User: The target is the leucine rich protein of Streptococcus sp. DD13.

Target sequence: MESDLQAVFQEEQALLTSFQETSGTGQFVSYPNLLLWGVTNGASFPLIRRFLKTEILVNDEMSAIVETLWGNEGNMVKTAQDLYLHRNTLQYKLDKFYQRSGLNLKHLDDLALSYLLLLEK

Starting binder sequence: SSKLEELIKKVREKVEEYKKKGLPYAAIAAALNFLNDVNQEGFTPEEKEEARKAVFRMIDEVFEELKQ

In silico complex, binder last:
């Protein structure tokens, strides 16, 4: 438990350091944007990457939500319709995903990251 | 509108330039920043939707290149 948290923290610090070396020291970056940068630039953060991919691939429903939401350009109403869900039910599922993953799929940065991770093998 | 179309053309050129330089994060960031700017200006809902579609397409193109 404690060692796992230390390993994740070390990954986060290494990733931030790599970002700053590339983009300039002192550049502000949100956590989802840091991860998006990392994936698109081939940075190594296997524990965080595995954790997030596990949450996205937890079942076919979650994967379908991410894929459909991206395909609908983040449109919640259309996504709920395509998935045969009530709008409030979709919101509830996104809230649960946020609680599990820390990613708010209503924010385009978080959605883009989630979709990119879904596309990885 | 012609104003929005001009802005979309400018950001697409910037995204393409970043893609050619091998800077995918900068390309994605440029597209997302543009959408945020459009959402804060006095564009119509229809114009905001047009910008949103263009931005998602630009980001999809970056993702497709990363897969190659």
């Amino acid at each position: 438990m404690e060692s796992d948290l230390q390993a994740v923290f070390q990954e986060e610090q290494a990733l931030l350091t790599s970002f700053q070396e590339t983009s300039g020291t002192g550049q502000f970056v949100s956590y989802p944007n840091l991860l998006l940068w990392g994936v698109t630039n081939g940075a190594s953060f296997p524990l965080i990457r595995r954790f997030l991919k596990t949450e996205i691939l937890v079942n076919d429903e979650m994967s379908a939500i991410v894929e459909t939401l991206w395909g609908n350009e983040g449109n919640m109403v259309k996504t709920a319709q395509d998935l045969y869900l009530h709008r409030n039910t979709l919101q509830y599922k996104l809230d649960k995903f946020y609680q599990r993953s820390g990613l708010n799929l209503k924010h385009l940065d978080d959605l883009a990251l989630s979709y990119l991770l879904l596309l990885e093998k | 509108s012609s104003k929005l179309e001009e802005l979309i053309k400018k950001v697409r050129e910037k995204v393409e330039e970043y893609k050619k330089k091998g800077l995918p994060y900068a390309a994605i960031a440029a597209a997302l920043n543009f959408l945020n700017d459009v959402n804060q200006e006095g564009f119509t809902p229809e114009e905001k939707e047009e910008a949103r579609k263009a931005v998602f397409r630009m980001i999809d193109e970056v993702f497709e290149e990363l897969k190659q």

Advisor: All structures and binding effects discussed here are computed estimates, untested by experiment.

User: The first step edits the binder with Y25H/R52L/F56N. How does it fare?

Advisor: It scores far below the starting design, which remains the running best. Originally, Y25 in binder helix 2 rests on target W37. In helix 3, R52 hydrogen-bonds to the backbone of target E73, and F56 lies against target W70, E73 and L108. The variant cannot be placed reliably. Leucine cannot make that side-chain bond and asparagine offers little nonpolar surface, but the three effects cannot be separated.

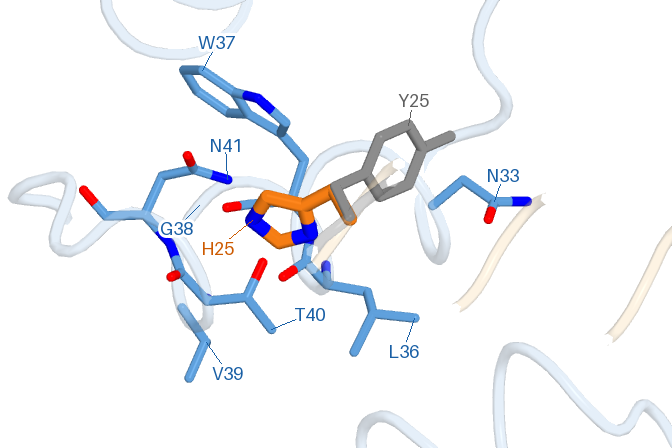
Y25H overlaid on the earlier pose near target N33, L36 and W37, with the old side chain gray, the new one orange and target residues blue. Only one of the repeated predictions is pictured each time, with dashes for its possible hydrogen bonds; a bond that most other predictions lack is treated as absent in the text.

User: What about F63M/K67E, both in helix 3?

Advisor: The pair is predicted to destabilize the complex greatly. Binder F63 sits among target W70, A112, Y115 and L116, while K67 only grazes target L119. The variant's binding mode is uncertain. Flexible methionine may fill this hydrophobic patch less well than a ring, though the charge reversal could also contribute.

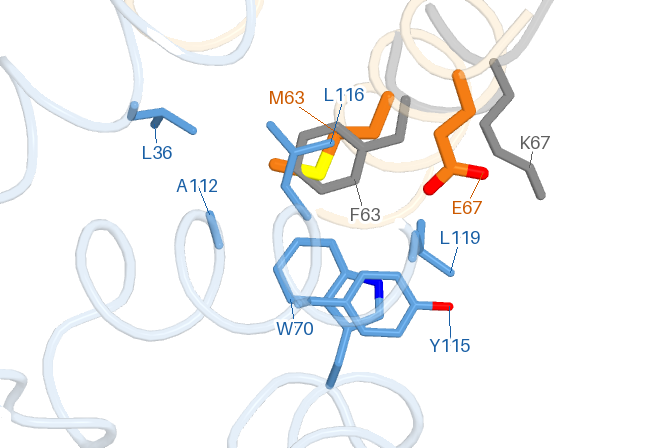
F63M/K67E overlaid on the earlier pose near target W70, Y115, L116 and L119.

User: And L66T alone?

Advisor: It ranks far worse. L66, near the end of helix 3, leans on target T40, and with threonine no dependable pose emerges. Threonine is shorter, more polar and less suited to a helix, any of which could explain the loss.

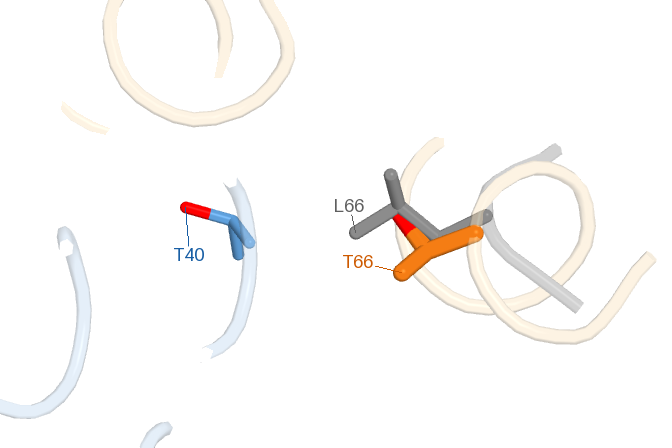
L66T beside target T40.

User: What does F63L do?

Advisor: It is predicted to be strongly deleterious, leaving no trustworthy model of the complex. Leucine keeps the position nonpolar, so hydrophobicity alone seems insufficient. The patch around target W70 and Y115 probably needs the size and flat face of phenylalanine.

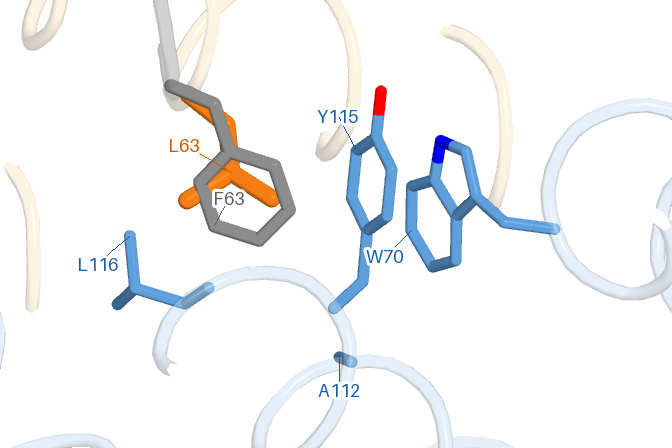
F63L among target W70, A112, Y115 and L116.

User: How does K53Y/F56E compare?

Advisor: By the score it is far inferior, and its placement is unresolved. Binder K53 only brushes target E73, whereas F56 covers target W70 and L108 as well. Glutamate would put a negative charge beside that nonpolar surface and the acidic E73, a plausible cost, although K53Y may share responsibility.

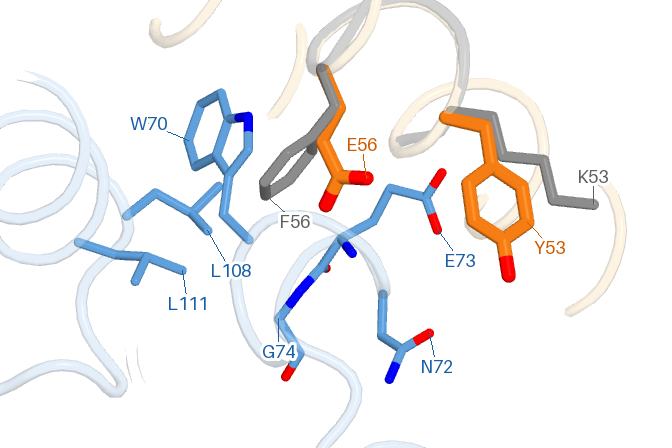
K53Y/F56E overlaid on the earlier pose near target W70, E73 and L108.

User: What happens with Y25D/F56L/L66H?

Advisor: The variant falls far below the running best in score, with no reliable pose. It removes the rings that meet target W37 and W70 and sets a polar group where leucine met target T40. The combined loss of nonpolar contact is a likely cause.

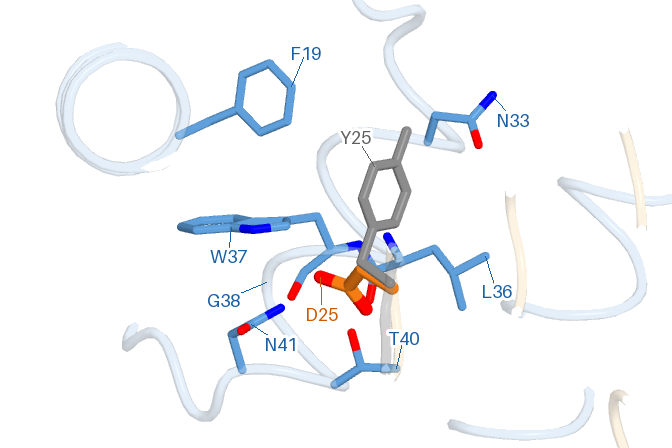
Y25D overlaid on the earlier pose near target N33, L36 and W37.

User: How about L66M?

Advisor: It ranks worse. Binder M66 keeps the contact with target T40 and also reaches target L116, so the contacts do not explain the decline. Leucine's branched, less flexible shape may simply fit better.

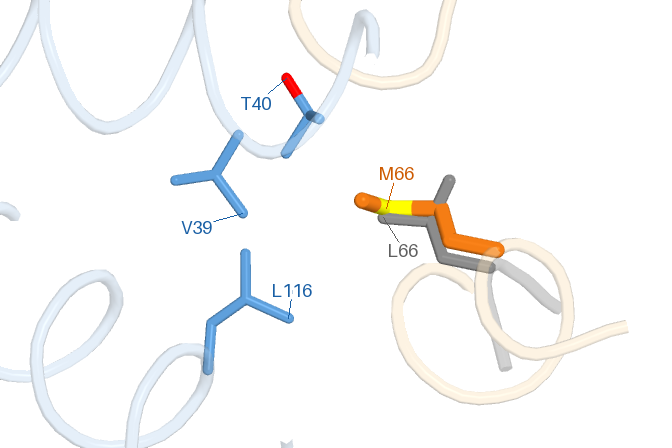
L66M near target V39, T40 and L116.

User: What is the prediction for R52Y/F63Y?

Advisor: A large destabilization of the complex, with no clear binding mode. The edits replace the arginine that bonds to the backbone of target E73 and add a hydroxyl to the ring beside target A112 and L116. Burying a hydroxyl without a partner is costly, but either edit could be responsible.

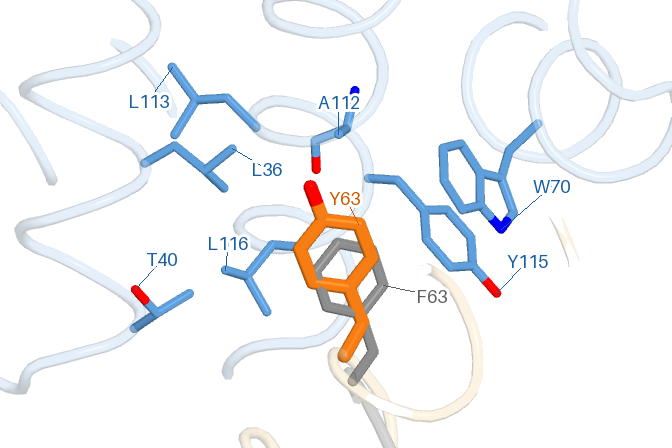
F63Y overlaid on the earlier pose near target W70, A112, Y115 and L116.

User: And F56G/I59V/L66F?

Advisor: This combination scores far lower and cannot be positioned with confidence. Binder F56 and I59 both press against target W70, so trimming them probably leaves that tryptophan poorly covered. Glycine can also loosen helix 3, and phenylalanine may crowd target T40.

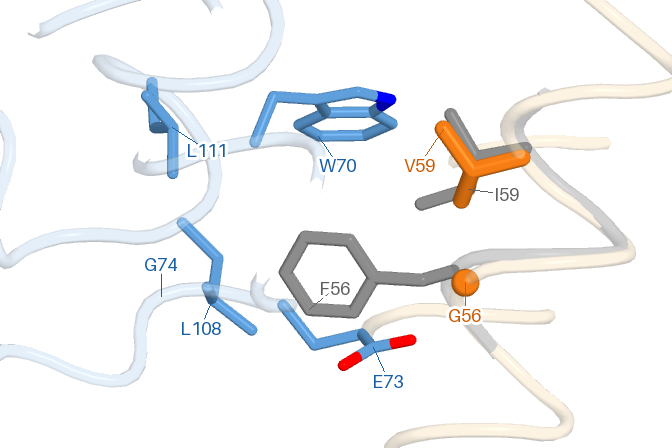
F56G/I59V overlaid on the earlier pose near target W70, E73 and L108.

User: What does K3L do, over in helix 1?

Advisor: It is predicted to be beneficial, and the variant becomes the running best. Neither lysine nor leucine there makes lasting contact with the target, so the interface does not explain the gain. An effect on the binder's own helix is possible.

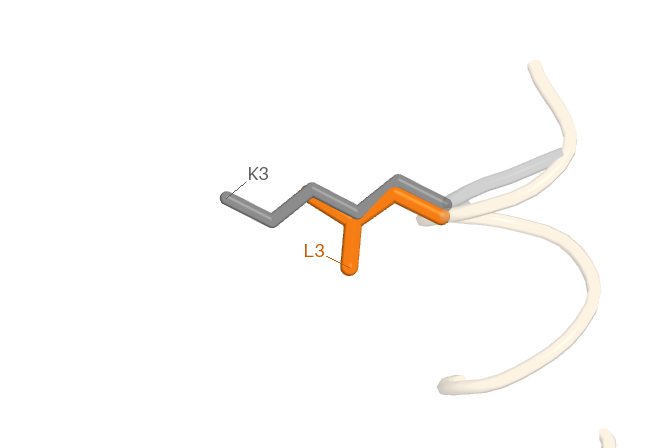
K3L, with no target residue close enough to be drawn.

User: With K3L carried forward, what about L32M?

Advisor: It is predicted to be about neutral and is not kept. Methionine in helix 2 meets target L108 and D109, as leucine does, suggesting that either nonpolar chain serves. Elsewhere, binder Y25 gains a hydrogen bond to target N33, K53 settles against target E73, and F56 reaches target L111, all without a clear benefit.

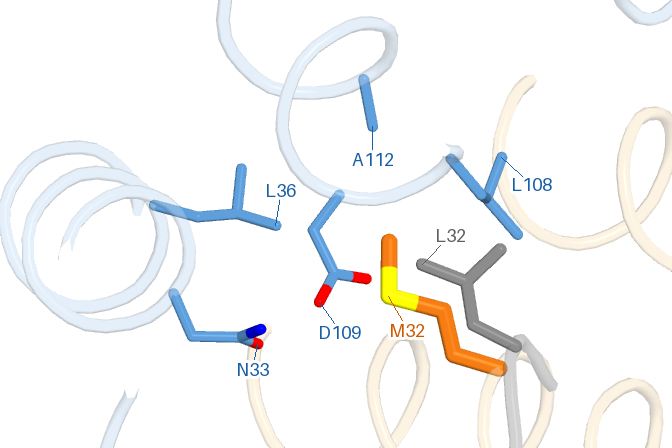
L32M near target L108, D109 and A112.

User: How does S1P/Y25F/K67L do?

Advisor: It scores above the running best and replaces it, so all three edits carry forward. Binder Y25 touches target L36 and W37, and F25 adds target N33. Where K67 only skimmed target L119, L67 lies against target L116, L119 and E120, plausibly extending the hydrophobic face of helix 3. Position 1, in a loop, has no stable target contact before or after. No edit can be credited individually.

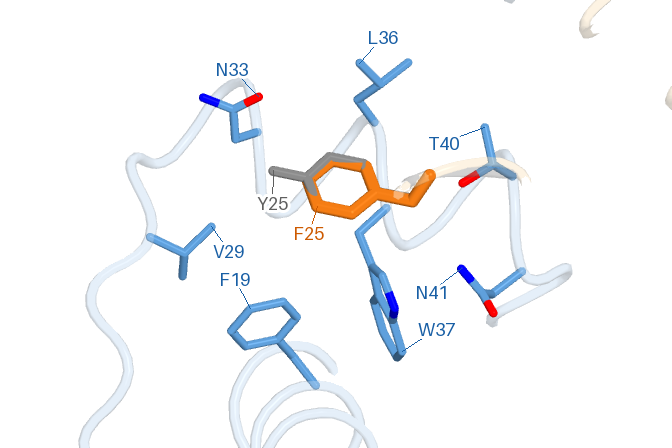
Y25F near target N33, L36 and W37.

User: What about F56H?

Advisor: It ranks far worse. Binder H56 stays against target W70 and E73 and forms a hydrogen bond to the W70 backbone, but loses target L108. Binder D60 adds contact with W70, yet farther along the helix F63, L66 and L67 lose target L119, T40 and L116, respectively. The smaller, polar ring seems to seat helix 3 less well, and a new hydrogen bond does not compensate.

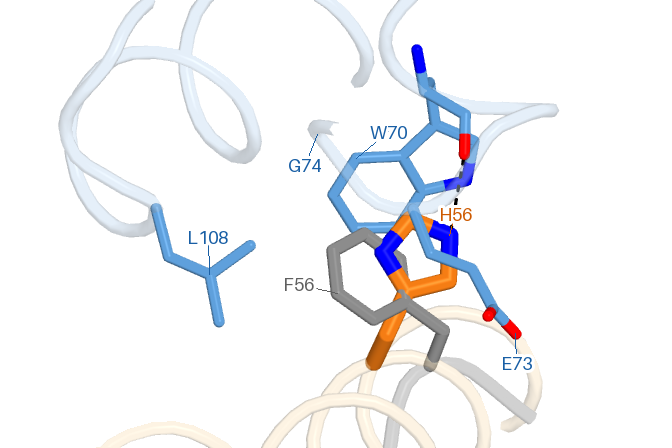
F56H near target W70, E73 and L108.

User: And P24Y/E49W?

Advisor: The pair is inferior by the score. Tyrosine in helix 2 meets target T40, as proline does, while W49 in helix 3 reaches target E73, where glutamate had no consistent contact. Binder R52 also gains target L108, and L66 gains target L116. These additions leave the decline unexplained, though bulky rings at the rim may remain unfavorably exposed.

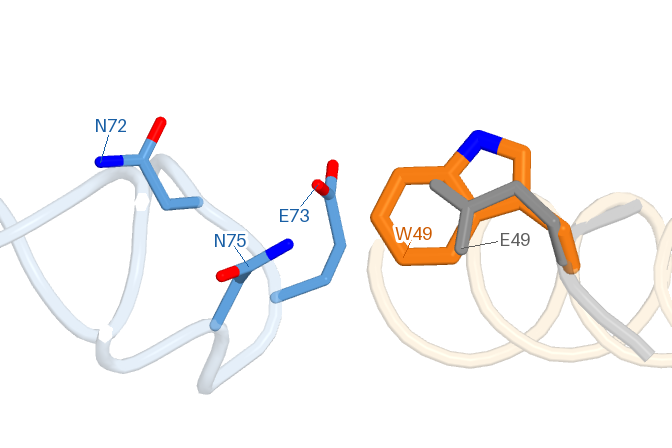
E49W near target N72, E73 and N75.

User: What comes of L32V/F56T/D60S?

Advisor: The prediction is strongly deleterious, with no credible pose. Binder L32 and F56 both touch target L108, and D60 hydrogen-bonds to target W70. All three replacements are shorter and may fall short of those partners, while valine and threonine are also poorer helix formers.

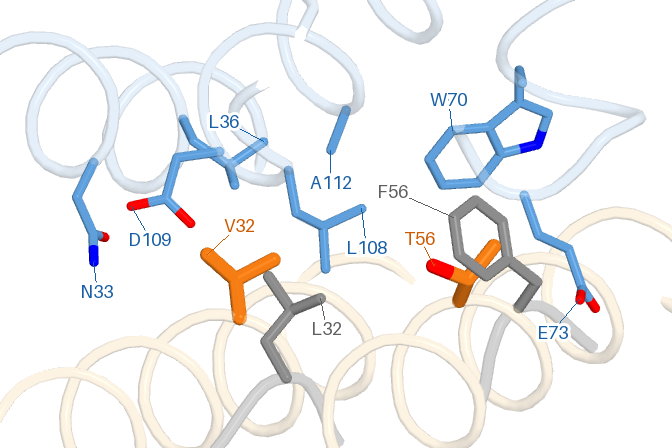
L32V/F56T near target W70, E73, L108 and D109.

User: How does K53P/L66R fare?

Advisor: It scores far below the running best, and its position on the target is uncertain. Proline would likely kink helix 3 next to the binder residues that hold target E73. Arginine brings a long, charged chain to leucine's spot against target T40. Either could be disruptive.

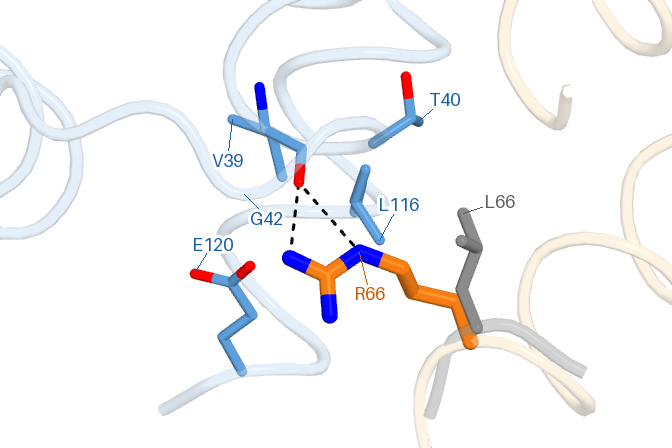
L66R near target T40, L116 and E120.

User: What about E49Q/F63Q?

Advisor: It is predicted to destabilize the complex severely, and no convincing pose remains. Binder E49 has no persistent target contact, whereas F63 now spans target W70, A112, Y115, L116 and L119. A polar amide in that patch is the likelier cause, in keeping with the loss from F63L alone.

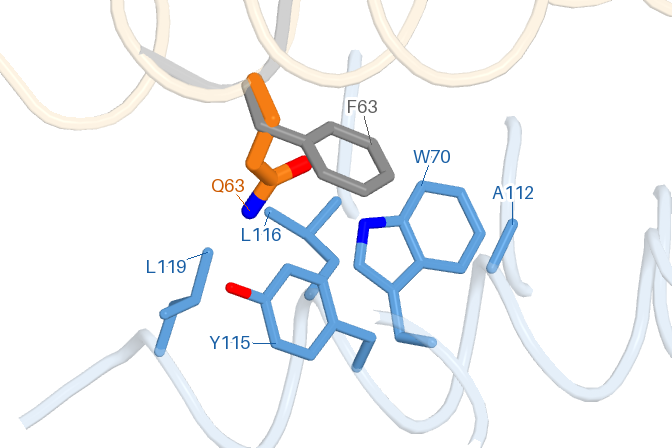
F63Q overlaid on the earlier pose near target W70, Y115, L116 and L119.

User: And F25L/L32V?

Advisor: It ranks far worse, without a dependable binding mode. Both edits shrink side chains on helix 2, where F25 meets target N33, L36 and W37 and L32 meets target L108 and D109. Both remain nonpolar, so size and shape probably matter at one position or both.

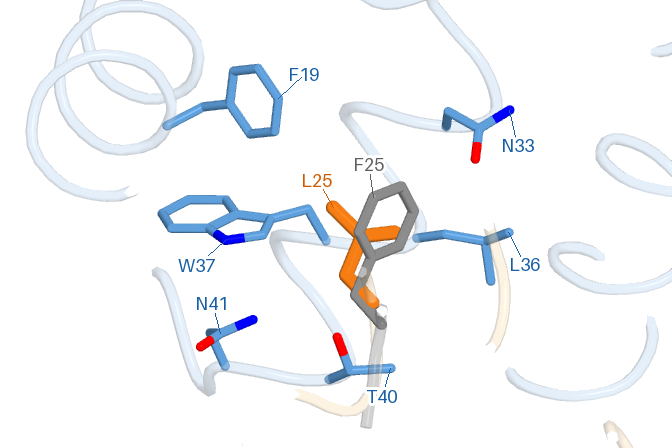
F25L near target N33, L36 and W37.

User: What does P24A/K53R give?

Advisor: It is superior by the score and becomes the running best. Binder A24 retains proline's contact with target T40, R53 rests against target E73 where lysine only grazed it, and L66 gains target L116. Alanine suits a helix and arginine may complement the acidic glutamate, but their contributions cannot be separated.

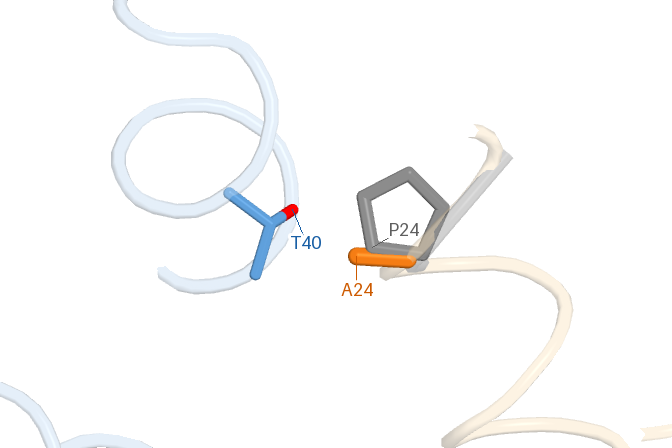
P24A beside target T40.

User: Which design is best overall, and what does this target want?

Advisor: The best carries S1P/K3L/P24A/Y25F/K53R/K67L. It ranks far better than the start, and its interface is predicted with confidence.

Final sequence: PSLLEELIKKVREKVEEYKKKGLAFAAIAAALNFLNDVNQEGFTPEEKEEARRAVFRMIDEVFEELLQ

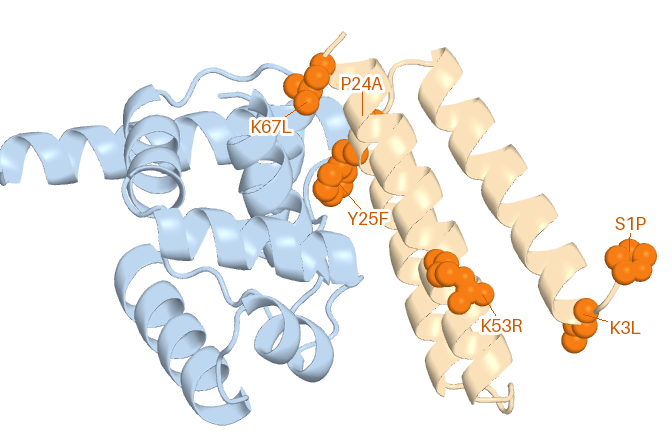
The whole final complex, with the target pale blue, the binder pale orange and side chains that differ from the start as orange spheres.

The predictions favor a mostly hydrophobic face across binder helices 2 and 3. Its clearest requirements, each supported by a single edit, are F56 against target W70 and L108, F63 in the patch from target W70 to L119, and L66 against target T40 and L116. Binder I59 and the hydrogen bond from D60 also engage W70, though neither is edited alone.

On helix 2, the predictions favor an aromatic ring at 25 beside target W37 and leucine or methionine at 32 against target L108. The best design also has a small alanine at 24, leucine at 67 by target L116 and L119, and arginines at 52 and 53 facing target E73, although support for these comes only from combined edits.

The predictions argue against smaller or polar replacements for the two central phenylalanines, against replacing L66, and probably against proline or glycine within helix 3. Extra contacts or hydrogen bonds are no guarantee of better predicted binding.